# A nanobody against a CooT family nickel-binding protein

Our target is a CooT family nickel-binding protein from a Thermoprotei archaeon.

Target sequence: MCEFKVLLTPNRVEVARDIVNAYYEDGNLILIDILGAKTPLDNTIIETINVDKEELIVIKNPLIGPILNFIKRYTECMHDKKYDRDLDLLWNYIKKRGDELLNDLRKVCQE

Starting nanobody, numbered sequentially along the chain: DVQLQASGGGSVQAGGSLRLSCVASQNISGENPVGWYRQVPGSQRERVALILAEVIDYAGSVEGRFTISRDNAKNSIYLQMNNLKPEDSAVYYCRAYKGRDYWGQGTQVTVSS

Predicted structure:
């Protein structure tokens, strides 16, 4: 049975181990270990699945959750052909959050 | 799972005010759209007010009269309804979107002429 370590990029910090199942539920990455315990990770996407090394590499960023909600709502609205103001709110939030992240990054990069 | 409980409905004369409250069973982060919808019998639910962080959207028919706000520490959102009109009479529902819709049970608002 393949049991995966879950590692956070770029420092490869172990955030979970013995993972045998992973899926998304309501915008969270749900990890299930060999004992059946659930660990939800918010704002997290899988970057790499390496079966040979039994590793899942994940990225964490505050934009991931809002973007996943936006994409899911967009897809629902396209399917139903009904526009929802949720899209406007989510898009405006994503833009504002992105600007904040860039401002924070400029401070870190200037020392 | 998110469970939402709305309260604060009632009967009021035209021109009056009511304040609705909605309490979530667990944290509804500022990163999820939340707000209020309303429904009269025989019609679809319609948007009243939505909030996501500091971004607020009102339906045109309530703008200037209703104010949505939230208190993250209490997992609550509020709708202050001023200058109420008979056409505001409806069942009011709070709703959160977190990967899917979560709806509260409604609270009745009745505005008399």
């Amino acid at each position: 049975m393949c049991e995966f370590k879950v590692l956070l990029t770029p420092n490869r910090v172990e955030v979970a181990r013995d993972i045998v199942n992973a899926y998304y539920e309501d915008g969270n990455l749900i990890l299930i270990d060999i004992l059946g315990a659930k660990t939800p990770l918010d704002n997290t996407i899988i970057e790499t699945i390496n079966v040979d090394k039994e590793e899942l590499i994940v990225i964490k960023n505050p934009l991931i959750g809002p973007i996943l909600n936006f994409i899911k709502r967009y897809t629902e609205c396209m399917h139903d052909k009904k526009y929802d103001r949720d899209l406007d709110l989510l898009w405006n939030y994503i833009k504002k959050r992105g600007d904040e992240l860039l401002n924070d990054l400029r401070k870190v990069c200037q020392e | 799972d998110v469970q939402l409980q709305a309260s604060g409905g009632g009967s009021v004369q035209a021109g009056g005010s009511l304040r609705l409250s909605c309490v979530a069973s667990q944290n509804i982060s500022g990163e999820n759209p939340v707000g209020w919808y309303r429904q009269v019998p025989g019609s679809q639910r319609e948007r009243v007010a939505l909030i996501l962080a500091e971004v607020i959207d009102y339906a045109g028919s309530v703008e200037g009269r209703f104010t949505i706000s939230r208190d993250n520490a209490k997992n609550s959102i509020y709708l202050q309804m001023n200058n109420l009109k008979p056409e505001d009479s409806a069942v009011y529902y709070c709703r959160a979107y977190k990967g899917r819709d979560y709806w509260g049970q409604g609270t009745q608002v009745t505005v008399s002429s």

Every structure and binding effect here is a computer prediction, not a measurement.

## CDR3 and the neighboring CDR1

With Y97->I in the binder's CDR3, predicted affinity for the target falls. The tyrosine rests against the target's N69 and R73 and hydrogen-bonds to its E76. Isoleucine is shorter and cannot make that bond, which may be why the variant finds no reliable placement.

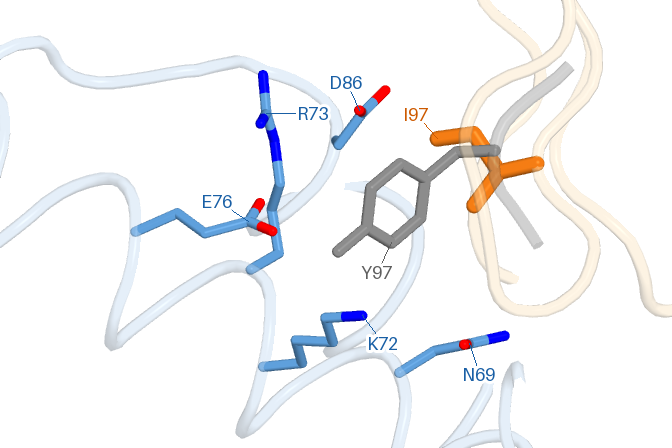
Y97->I overlaid on the earlier pose, with the old side chain gray, the new one orange, and target residues including N69, R73 and E76 blue. In every panel, a dashed line is a polar contact in that particular model; the discussion ignores those that don't recur across predictions.

For Y102->K, also in CDR3, the prediction is favorable. A hydrogen bond to D26, on a target loop, becomes a salt bridge, so a positive charge seems to suit this acidic neighbor. We carry K102 forward.

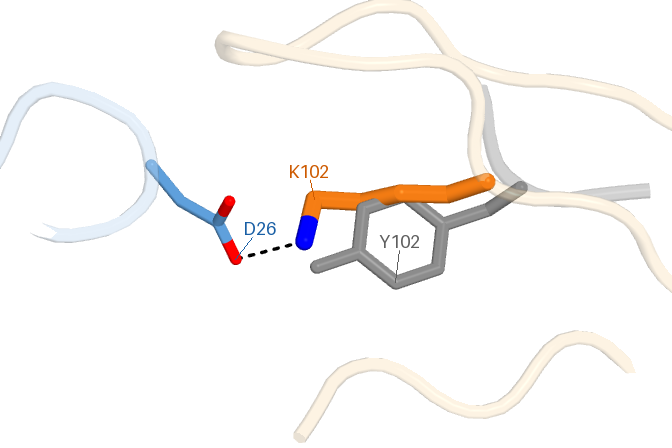
Y102->K beside target D26.

The predicted affinity of the P33->N variant, set against the running best, comes out far behind. This CDR1 proline sits against D86 and L90 on a target helix, and with asparagine the binding mode becomes uncertain. We may be losing both a nonpolar contact and the ring that stiffens the loop.

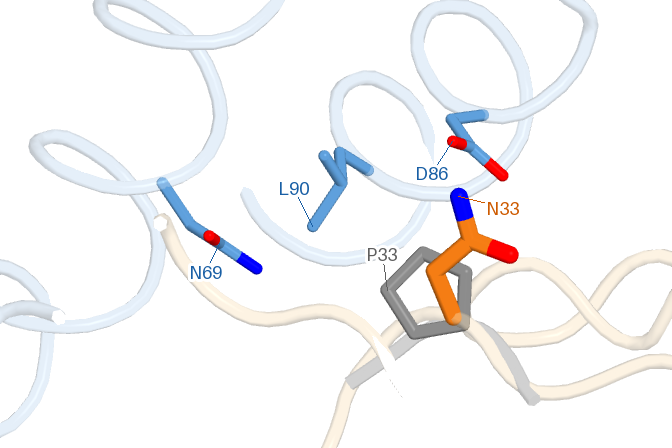
P33->N overlaid on the earlier pose, near target D86 and L90.

If we apply Y97->A, binding is expected to drop sharply. In the running best, the tyrosine lies along the target's N69, R73 and E76, with hydrogen bonds that include one to E76. A methyl group cannot span that surface, and no convincing complex emerges.

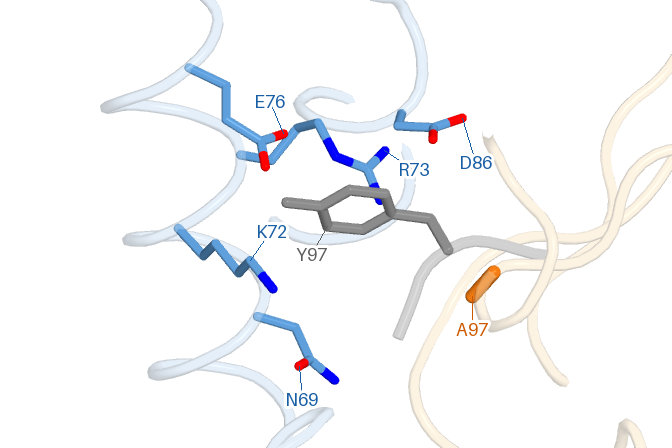
Y97->A with target N69, R73 and E76.

With Y97->R, modelled affinity rises. Arginine gives up the tyrosine's packing but forms a salt bridge with the target's E76, which apparently outweighs having the positive R73 nearby. Elsewhere, binder E31 and N32 settle against target P66 and N69, and the backbone of binder G99 bonds to target D26. The arginine joins the running best.

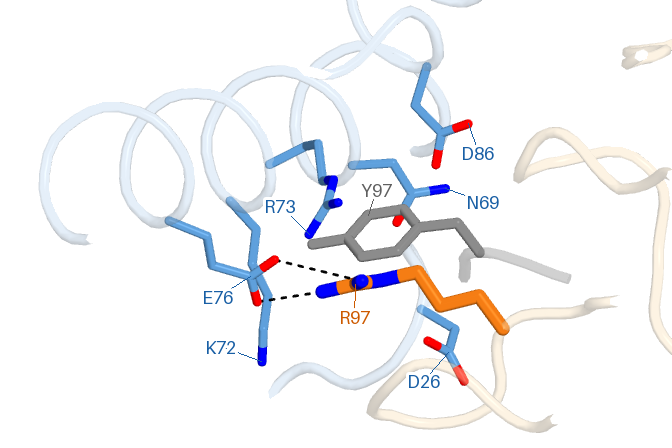
Y97->R with target R73 and E76.

P33->V is predicted to be strongly unfavorable. The proline now touches the target's D86, L89 and L90, and valine yields no dependable pose. Since valine is also small and nonpolar, proline's shape or its hold on the backbone probably matters.

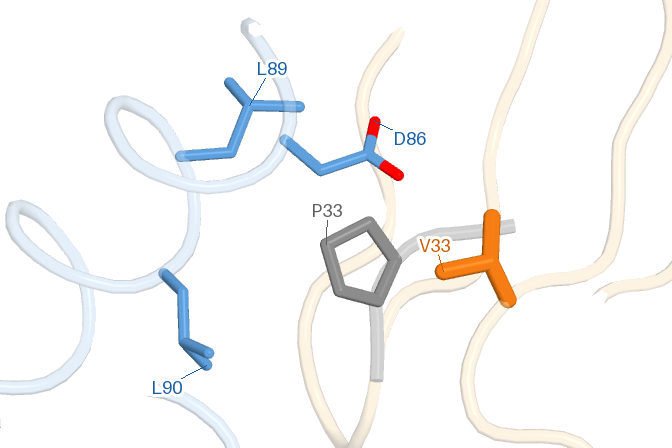
P33->V with target D86, L89 and L90.

Set against the running best, the K98->Y variant comes out about even in computed affinity. Either side chain at this CDR3 position only grazes the target's D26, so there seems little to gain or lose. We keep the lysine.

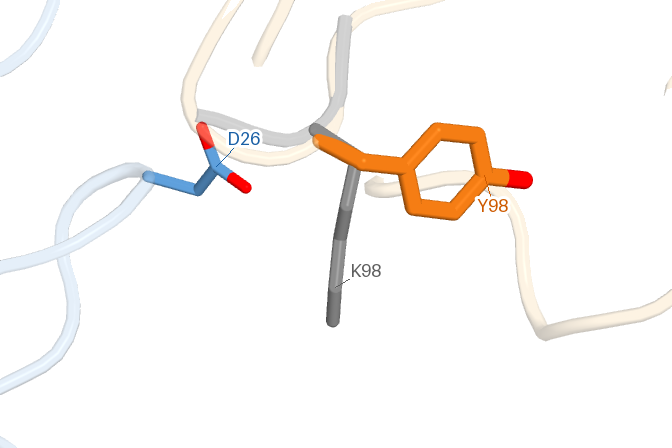
K98->Y beside target D26.

If we make E31->D in CDR1, predicted binding stays roughly flat. The shorter acid keeps the contact with target P66 and the backbone hydrogen bond to N69, and also touches G65. Much the same job gets done, and the glutamate stays.

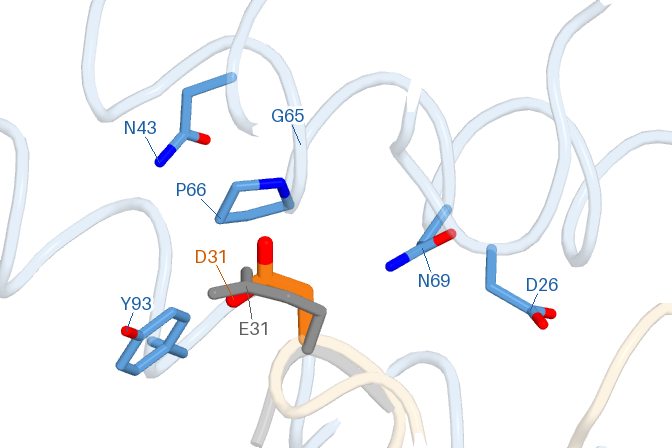
E31->D with target G65, P66 and N69.

## CDR2 and the loops beside it

With V55->H in CDR2, predicted affinity rises. Valine lies against the target's L89, N92 and Y93, while histidine keeps only N92 and Y93, where a flat, polar ring may suit an amide and an aromatic neighbor.

The gain could also come from shifts elsewhere. Binder E31 forms a salt bridge with the target's own R97, binder N32 hydrogen-bonds to target N69, and binder D57 leans on target R85. Binder E54 also loses its like-charge encounter with target E100. H55 is carried forward.

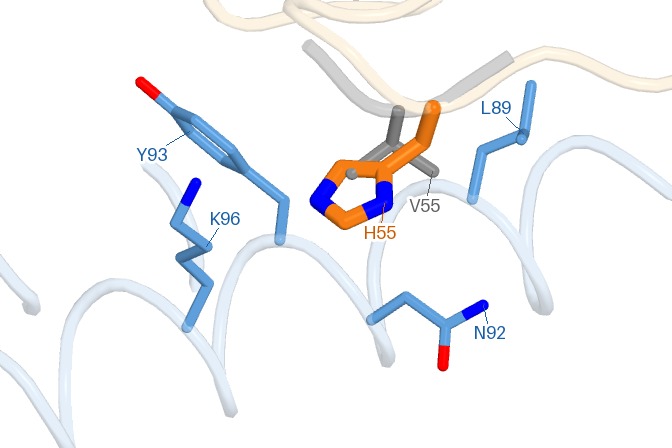
V55->H with target L89, N92 and Y93.

For E31->I, the prediction is heavily unfavorable, with no trustworthy placement. By now this CDR1 glutamate touches the target's P66 and Y93, hydrogen-bonds to Y93 and pairs with target R97. Isoleucine can supply neither polar side-chain interaction. Given that aspartate was tolerated earlier, the acid group may be what counts.

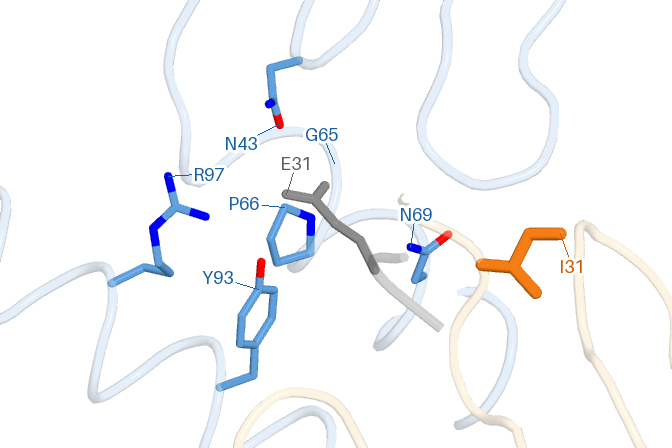
E31->I overlaid on the earlier pose, near target P66, Y93 and R97.

The modelled affinity of the D101->S variant comes out far behind the running best. This CDR3 aspartate forms a salt bridge with the target's R73, and with neutral serine the pose is in doubt. The acid plausibly also offsets the binder's R95 and R97, both close to that target arginine.

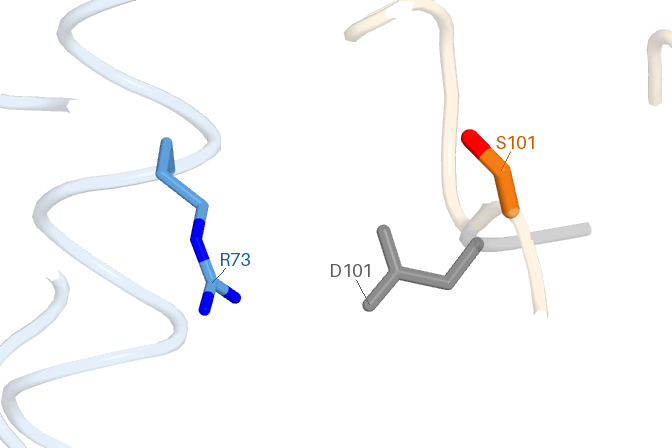
D101->S beside target R73.

If P33->K is applied, binding is expected to go down steeply. You might imagine lysine reaching the target's D86, but no credible complex appears. As with asparagine and valine, we give up the compact, rigid ring that fits against D86, L89 and L90.

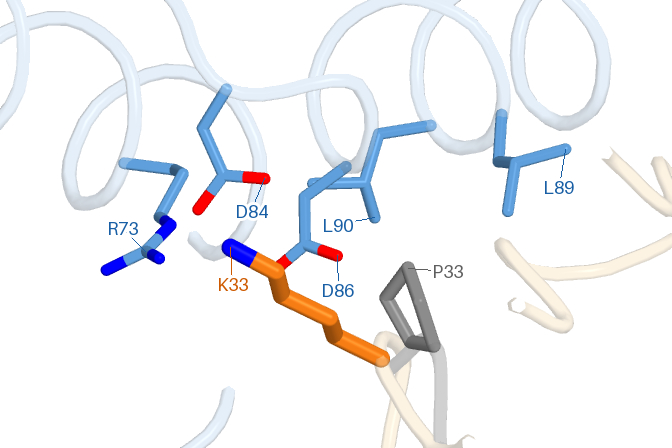
P33->K overlaid on the earlier pose, near target D86, L89 and L90.

With E54->M in CDR2, computed affinity falls a long way. The glutamate both lies against the target's K96 and forms a salt bridge with it. Methionine offers similar length without the charge and gives no settled pose, which suggests that the charge is needed.

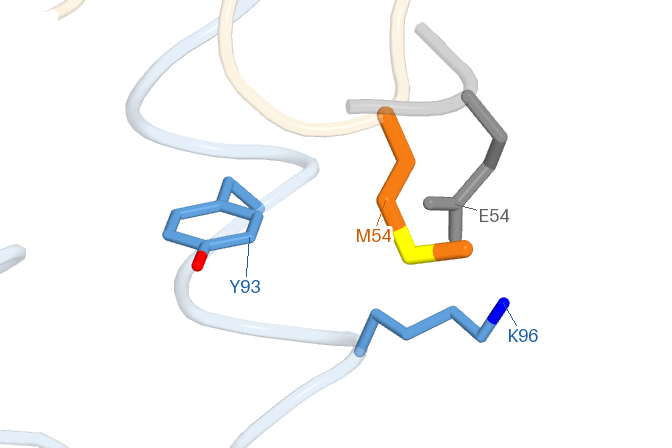
E54->M overlaid on the earlier pose, near target Y93 and K96.

D57->I, further along CDR2, is predicted to be very unfavorable. The aspartate touches the target's R85 and L89 and pairs with the charge of R85. Isoleucine might suit the leucine, but it leaves the arginine without that partner, close to the binder's positive framework residue R47. The complex can no longer be placed with confidence.

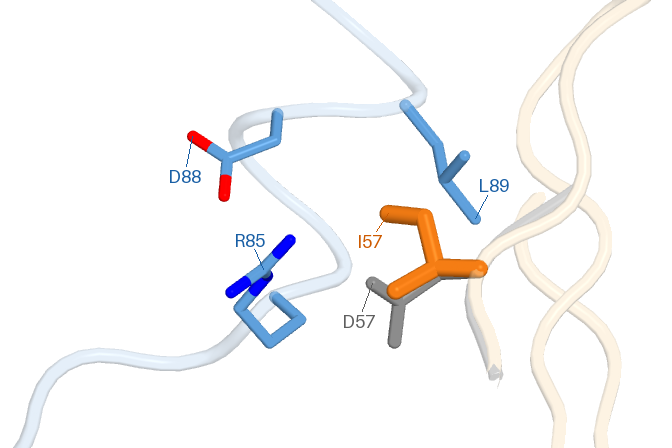
D57->I overlaid on the earlier pose, near target R85 and L89.

## CDR1 and the target's N69

Against the running best, the N32->G variant comes out far behind in predicted affinity. The asparagine nestles against the target's N69 and hydrogen-bonds to it. Glycine removes the side chain and may loosen the loop, and no clear binding mode remains.

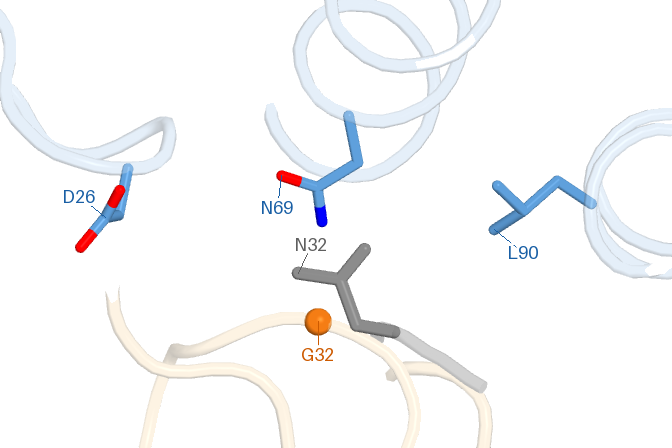
N32->G near target N69.

If we introduce S29->R, binding is expected to go down. Serine only brushes the target's D26, and arginine makes no lasting contact with the target, despite that nearby acid. The hydrogen bond from binder N32 to target N69 also disappears, so the cost may come from disturbing CDR1.

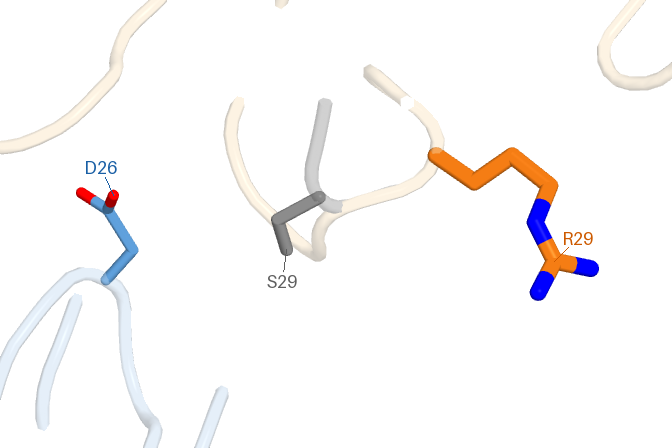
S29->R beside target D26.

## The target's helical face, from R73 to Y93

With R97->Y, which restores the binder's original residue, modelled affinity falls sharply. The salt bridge to the target's E76 is given up, and the pose becomes unreliable. This agrees with the earlier preference for arginine, though the contacts don't explain why a once workable tyrosine now fares so badly.

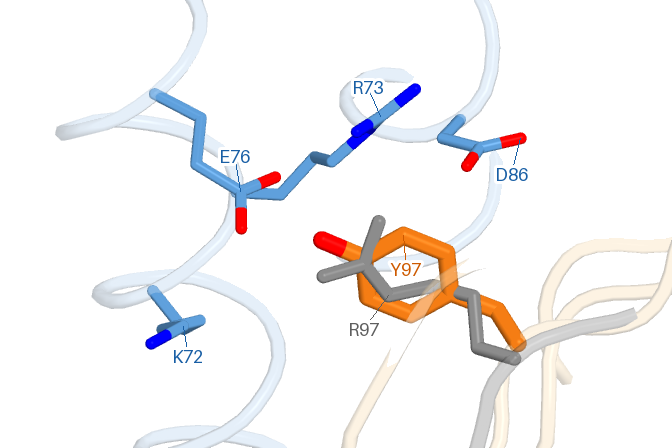
R97->Y overlaid on the earlier pose, near target R73 and E76.

For H55->T, the prediction is unfavorable. Histidine rests on the target's N92 and Y93, whereas threonine merely skims L89 and N92. Binder L50 and D57 stop packing against target R85, and binder E54 again comes near the like-charged target E100. As with valine, a small branched side chain seems to seat CDR2 less well than the ring does.

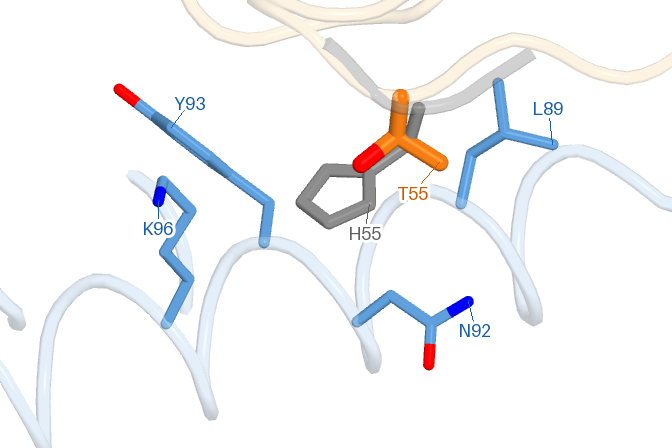
H55->T with target L89, N92 and Y93.

## What the predictions favor for this target

The best design overall combines Y102->K, Y97->R and V55->H. It is predicted to bind far better than the starting nanobody, although its modelled interface is only moderately certain.

Final sequence: DVQLQASGGGSVQAGGSLRLSCVASQNISGENPVGWYRQVPGSQRERVALILAEHIDYAGSVEGRFTISRDNAKNSIYLQMNNLKPEDSAVYYCRARKGRDKWGQGTQVTVSS

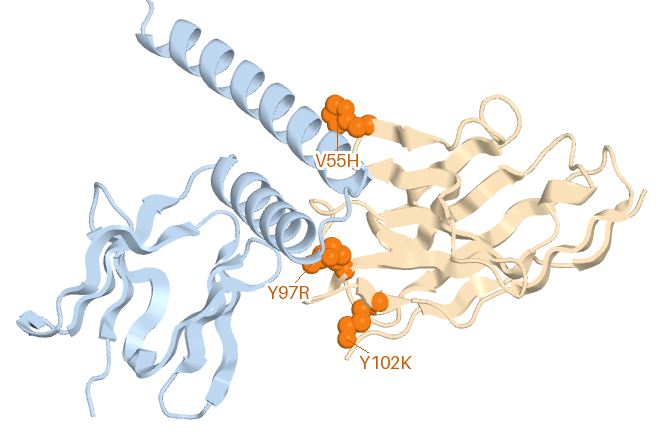
The final complex, with the target pale blue, the binder pale orange and the side chains that differ from the start as orange spheres.

The predictions favor a compact nonpolar patch surrounded by matched charges. Binder P33, L50, L52 and A53 cover the target's L89, L90 and Y93. Of these only position 33 is varied, and it prefers proline to every alternative tried. Beside them, position 55 does best with histidine against target N92 and Y93, and position 32 favors asparagine's hydrogen bond to target N69.

Around that patch, the models favor acids at binder positions 31, 54, 57 and 101, facing the target's R97, K96, R85 and R73 respectively. The binder's R97 supplies a long, positive side chain for target E76, and its untested R95 pairs with target D86. Lysine is preferred to tyrosine at binder position 102, though its salt bridge to target D26 does not persist in the final model.

There appears to be some freedom at binder position 98, and for a shorter acid at 31. The predictions argue against neutralizing the paired acids, replacing P33, stripping the side chain from N32, putting small or uncharged residues at 97, or adding an arginine at 29, where it finds no partner.